Researcher: How does a nanobody grip a site that mixes greasy side chains, charged groups and exposed backbone? The target is a bacterial DUF5615 domain-containing protein.

Target sequence: MKFIVDAQLPKTLSDFIKSKGIDSIHTLELPDKNKTQDGYITRLALEEQLIVITKDADFLESYVLRKEPPKLLLIKTGNIRNSELIDLFDKYIELIVKLFLTHSLIEVSKTEIVVHA

Starting nanobody: EVQLLESGGGEVQPGGSLRLSCAASGFTSITYAMSWYRQAPGKQREWVSTINLFDDTDYAESVKGRFTISRDNAKNTLYLQMSSLRAEDTAVYYCAKPENGDGDDKSDPSVMAYWGQGTLVTVKP

In silico complex, binder last:
């Protein structure tokens, strides 16, 4: 199971996921770095079966219309400090991994975690 | 549909104890933040306590050290353990859940999307 963290989210989130023994890359690790297009991220996720982590509703729209990316973790925390985002993942990453064994669309906010699909 | 149902209210002497329960059902969320509020006769509804996604707890100054919020995720039940009760604790107690989003203003009841019907706690003089 491998995650790709979109450029709008901090690289430290991807580093934290790696520290838990879970495969993860950040958009900054890709050849075009912060200029990487959403379509490239989506294609990579299809080819390598990556779970996309993003705040961007355009990925949700593409998931709904085409199931591309095939698995999506949508972050809806609003304005959040990086440390608070890391704390949220520290608490819930093992649950999130388990949910993605049988589900494809998970939403995380400051107040709840929702399984959509 | 989302439903919250409080229980455990009643009449108690000063210095007594009660445990309130809030049974929750109908949520699509796997886990969620929850709060207790109270409303005394003729007063505005006030925040009492919150438990967040991390199980961190926070309390209004007037109840710190006397009230303990907790929950049992397996039973979908929120609790409020009240002790050293005083006459000023007399109120209808409500459990509440915010809408999915940024739940930063726990003291503002307008950010709560779901409310129970309440349970009356009366502390006799």

Modeller: It has to cover the nonpolar surface while giving partners to any polar groups it hides from water. All structures and outcomes here are a model's predictions, and none is a laboratory measurement. Numbering is sequential along each chain, with no antibody scheme.

Researcher: In the binder's CDR2, L53 rests against target L88, Y92, K110, T111 and E112, and its backbone hydrogen-bonds to Y92. What does L53G do?

Modeller: Computed binding goes down sharply, and the nanobody has no reliable placement. Glycine probably empties the space that leucine fills.

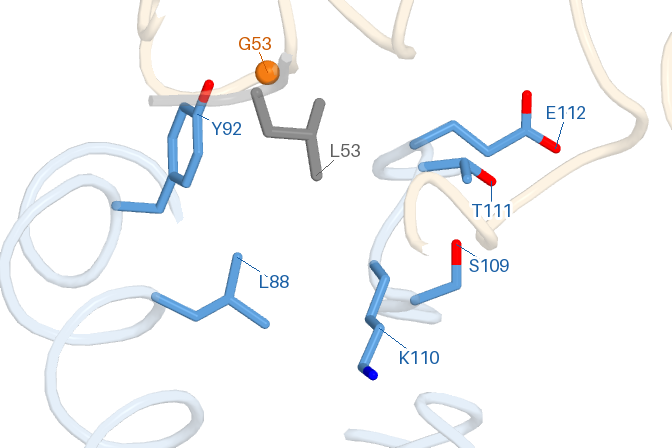
L53G is overlaid on the earlier pose near target L88, Y92 and E112, with the old residue gray, the new orange and the target blue. Throughout, dashed lines are the polar contacts of just the one model drawn; the text goes by what most predictions agree on, which may be fewer bonds.

Researcher: Its neighbor F54 lies against target D87 and L88. What about F54H?

Modeller: It ranks far worse than the start, with no dependable arrangement. Histidine may be too polar a ring for this helical patch.

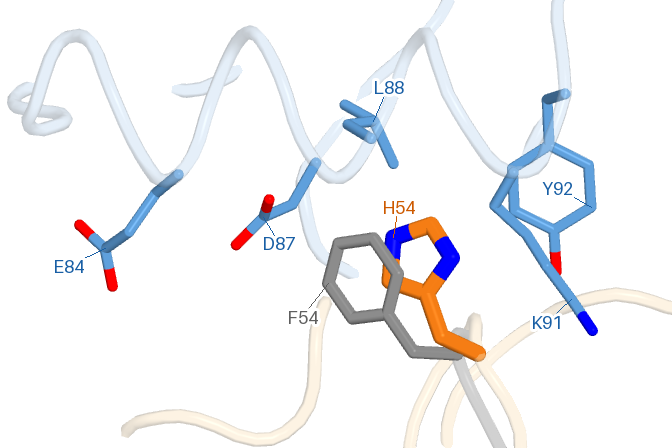
F54H is superimposed on the earlier pose beside target D87, L88 and K91.

Researcher: And L53Q, at the leucine spanning target L88 and T111?

Modeller: That scores far below the start. Its contacts are uncertain, but an amide plausibly suits this partly greasy spot poorly.

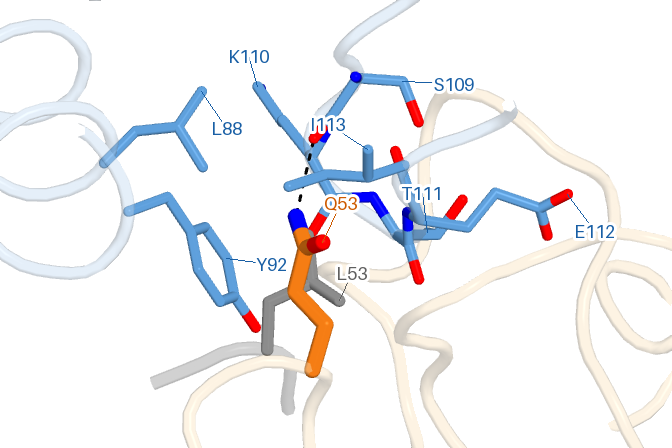
L53Q appears with target L88, Y92 and T111.

Researcher: T28L/K106L changes CDR1 and CDR3. T28 grazes target V114 and V115, while K106 has no steady partner.

Modeller: This is a large predicted gain, and both replacements carry forward in the best design so far. L28 makes a backbone-to-backbone hydrogen bond with target V115, L106 has no lasting contact, and binder G101 loses its bond to target S109. CDR1 may align better with the target strand, but neither replacement can be credited alone.

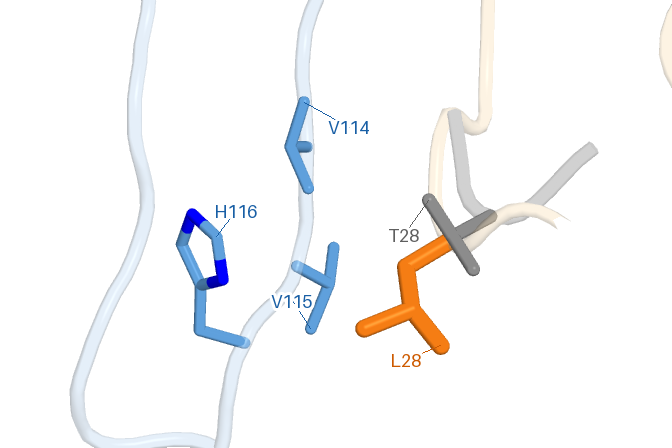
T28L is shown beside target V114, V115 and H116.

Researcher: What about L28H/N100V? L28 has that backbone bond, and CDR3's N100 hydrogen-bonds to target E107 and S109 while touching E112.

Modeller: Computed binding goes far down from the best design so far, and no trustworthy complex emerges. Valine cannot make asparagine's side-chain hydrogen bonds, which could matter, though the histidine may contribute.

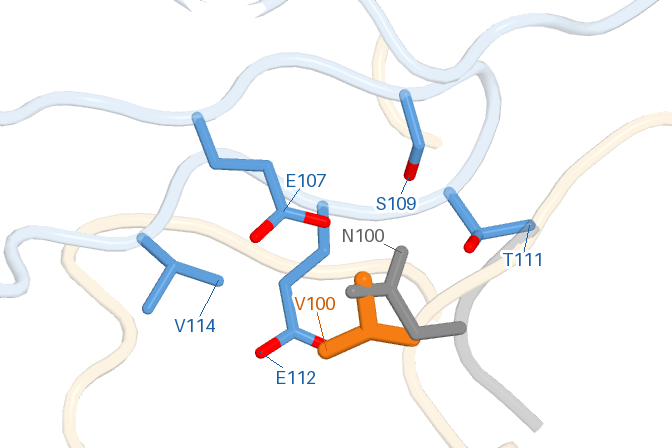
N100V is drawn with target E107, S109 and E112.

Researcher: Y32F/N100R changes the same asparagine, plus a CDR1 tyrosine that leans on target E112.

Modeller: The pair ranks worse. R100 forms salt bridges with target E107 and E112 and reaches V114, but F32 only skims T111 and E112. Binder I30 loses contact with target V115, and binder G101 loses its bond to the backbone of target T111. The new charge pairs apparently fail to offset a disturbed fit.

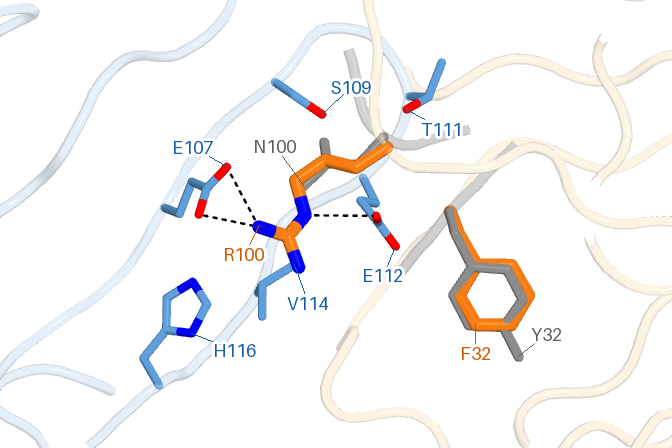
Y32F and N100R appear near target E107, E112 and V114.

Researcher: CDR1's I30 touches target L95, I113 and V115 and pairs with the I113 backbone. How does I30V fare?

Modeller: It scores about level, so isoleucine stays. V30 keeps both interactions with I113, which may be enough. In CDR3, E99 and G101 each lose a backbone bond to target T111, while N100 gains one to target E112.

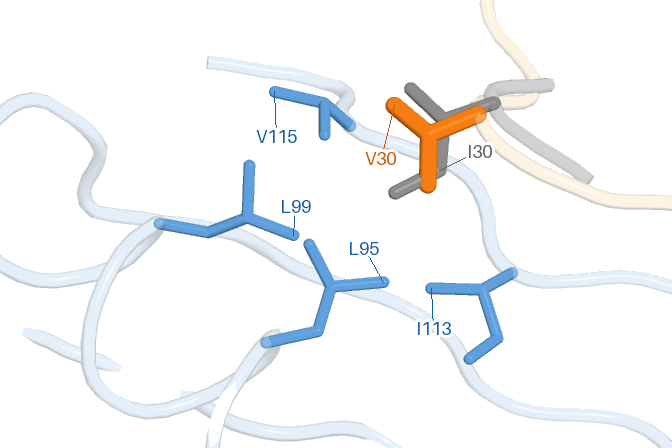
I30V is shown with target L95, I113 and V115.

Researcher: What happens with F54L, replacing the ring against target D87 and L88?

Modeller: It is expected to enhance affinity, and joins T28L/K106L in the best design so far. L54 keeps both contacts and adds target K91. A branched nonpolar side chain probably fits this helix better than a flat ring.

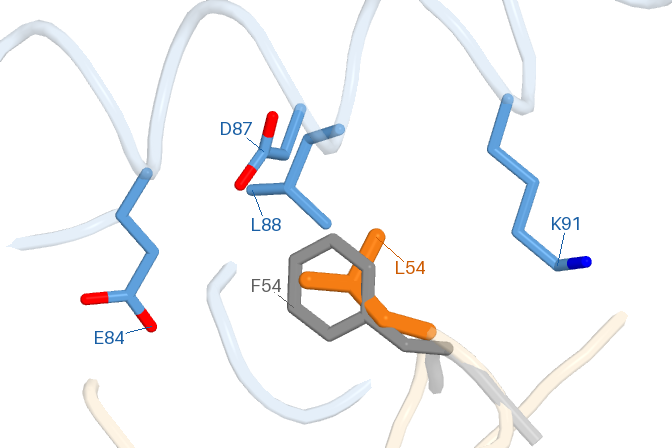
F54L appears beside target D87, L88 and K91.

Researcher: L54Y/E99D replaces that leucine and CDR3's E99, whose backbone hydrogen-bonds to target T111.

Modeller: The predicted loss is large. Y54 finds no stable contact, and D99 merely brushes target T111 and E112. Binder Y32 and L53 lose their packing against target E112 and Y92 respectively, and binder G101 loses its backbone bond to target K110. Tyrosine may be too bulky, but its effect cannot be separated from the aspartate's.

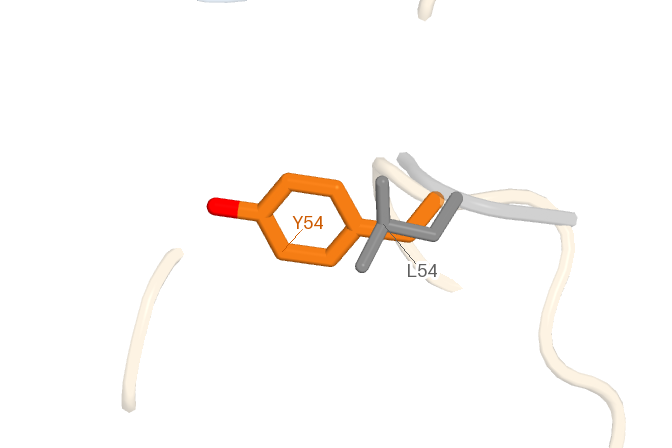
L54Y is shown with the old binder laid onto the new pose and no target residue near enough to draw.

Researcher: By now CDR3's D102 only grazes target T77, G78, K110 and T111. Does D102A matter?

Modeller: Computed binding is essentially unchanged, and aspartate stays. A102 lightly touches target T111, and binder G101 loses its backbone bond to target K110. This acid seems to contribute little.

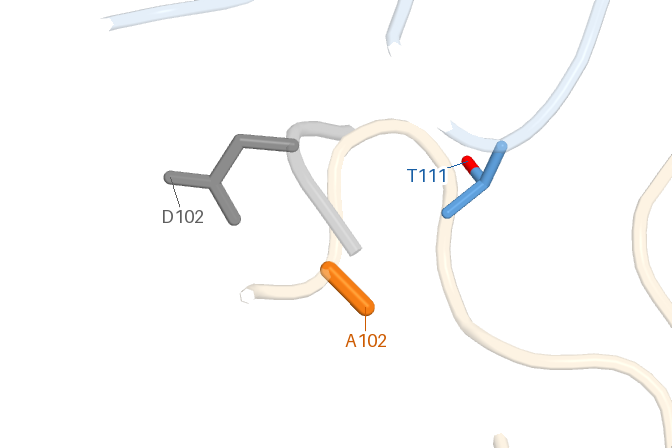
D102A appears near target T111, with the old binder laid onto the new pose.

Researcher: And L54N, where leucine covers target D87, L88 and K91?

Modeller: It scores below the best design so far. N54 hardly reaches those residues, although binder D55 now nestles against K91. Asparagine is close to leucine in shape, suggesting that nonpolar character matters here.

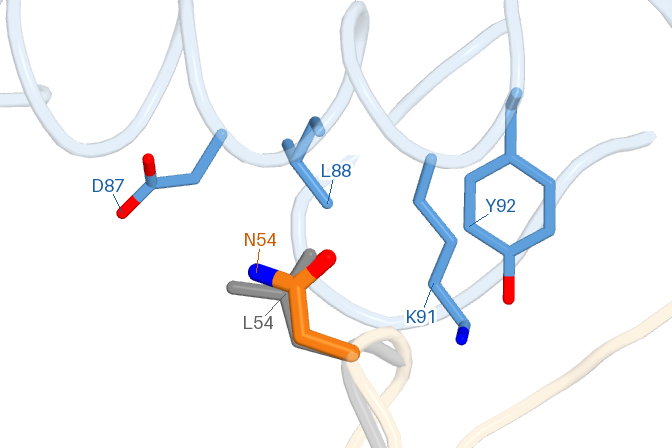
L54N is drawn with target D87, L88 and K91.

Researcher: L53Y puts a ring where leucine meets target L88, Y92 and K110 through E112. What follows?

Modeller: It is expected to reduce affinity greatly, and the binding geometry is unresolved. Taken with glycine and glutamine, this suggests that the position needs both leucine's size and its greasiness.

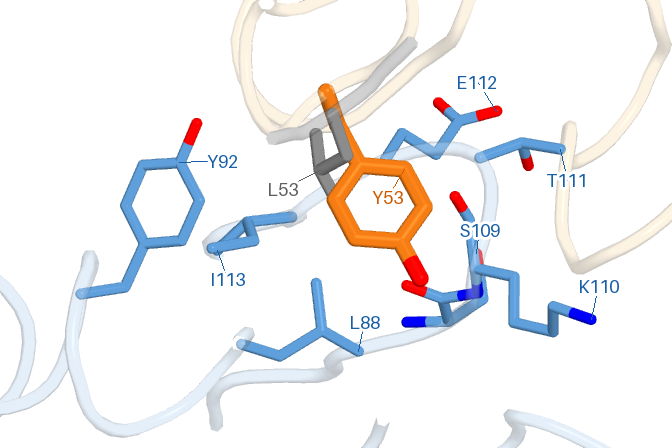
L53Y is overlaid on the earlier pose among target L88, Y92 and T111.

Researcher: What of A33S/G103M? CDR1's A33 touches target T111 and pairs with its backbone, while CDR3's G103 skims target K110 and T111.

Modeller: The variant ranks far worse. With no credible placement, contacts cannot explain why. Serine might disturb a tight fit, or methionine might restrict the loop.

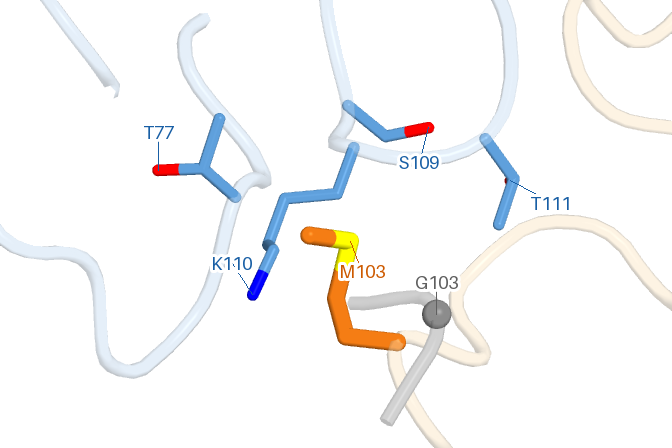
G103M is superimposed on the earlier pose near target T77, K110 and T111.

Researcher: Consider T31V/L54Q. CDR1's T31 touches target Y92 and I113, hydrogen-bonding to Y92 and the I113 backbone, and L54 covers the helical patch.

Modeller: Computed binding goes down. V31 keeps the Y92 contact and backbone bond, but loses the Y92 hydrogen bond and I113 packing. Q54 holds only target L88, while binder L53 gains target I113. Either the missing hydroxyl or the added amide could be responsible.

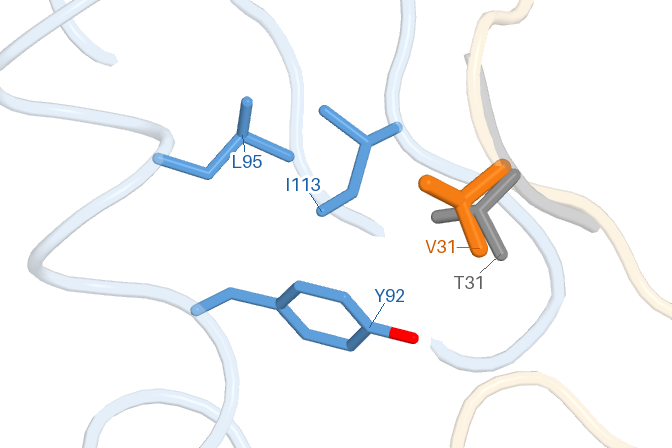
T31V appears with target Y92, L95 and I113.

Researcher: In the best design so far, L28 now only brushes target I113, V114 and V115. What does L28I do?

Modeller: It ranks about the same, so leucine stays. I28 settles against target V114, suggesting that either branched side chain is tolerated.

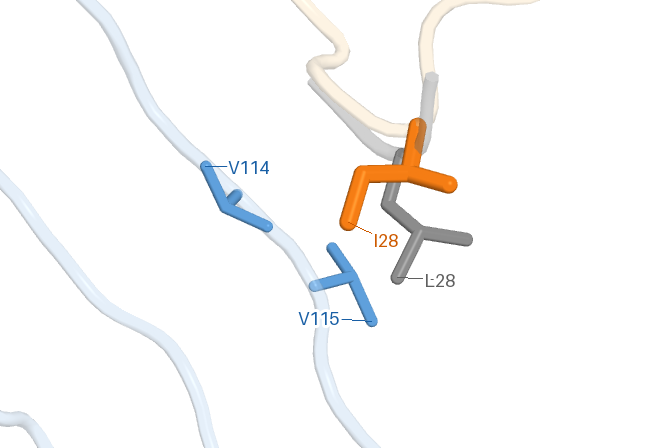
L28I is shown beside target V114 and V115.

Researcher: Which design ranks best overall, and what does this target want?

Modeller: T28L/F54L/K106L, which scores far above the start, with moderate confidence in its predicted interface.

Final sequence: EVQLLESGGGEVQPGGSLRLSCAASGFLSITYAMSWYRQAPGKQREWVSTINLLDDTDYAESVKGRFTISRDNAKNTLYLQMSSLRAEDTAVYYCAKPENGDGDDLSDPSVMAYWGQGTLVTVKP

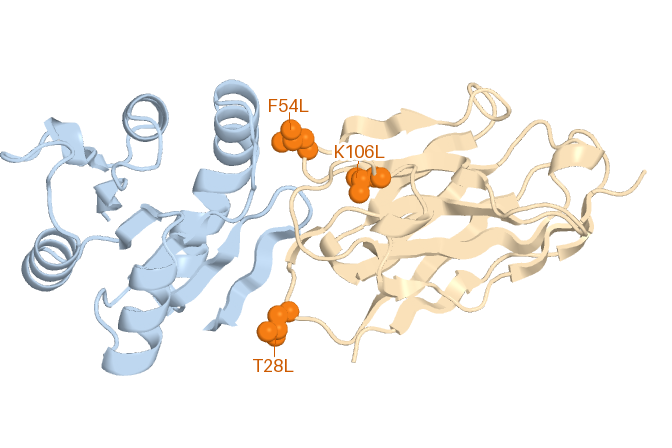
The final complex has the target in pale blue, the binder in pale orange and side chains that differ from the start as orange spheres.

Modeller: The predictions favor backbone pairing along the target's strand and adjoining loop: binder I30 and T31 with target I113, A33 with T111, and G101 with K110. Against the helical surface, they favor leucine at binder positions 53 and 54. The modelled polar contacts join binder T31 to target Y92, D55 to K91, S29 and K97 to E112, and N100 to E107 and S109.

Leucines at binder positions 28 and 106 are favored as a pair, and the replacements L28I, I30V and D102A are tolerated. The predictions argue against glycine, glutamine or tyrosine at 53 and polar side chains at 54. They also favor keeping the binder's T31, Y32, A33, E99, N100 and G103, though that evidence comes only from paired replacements.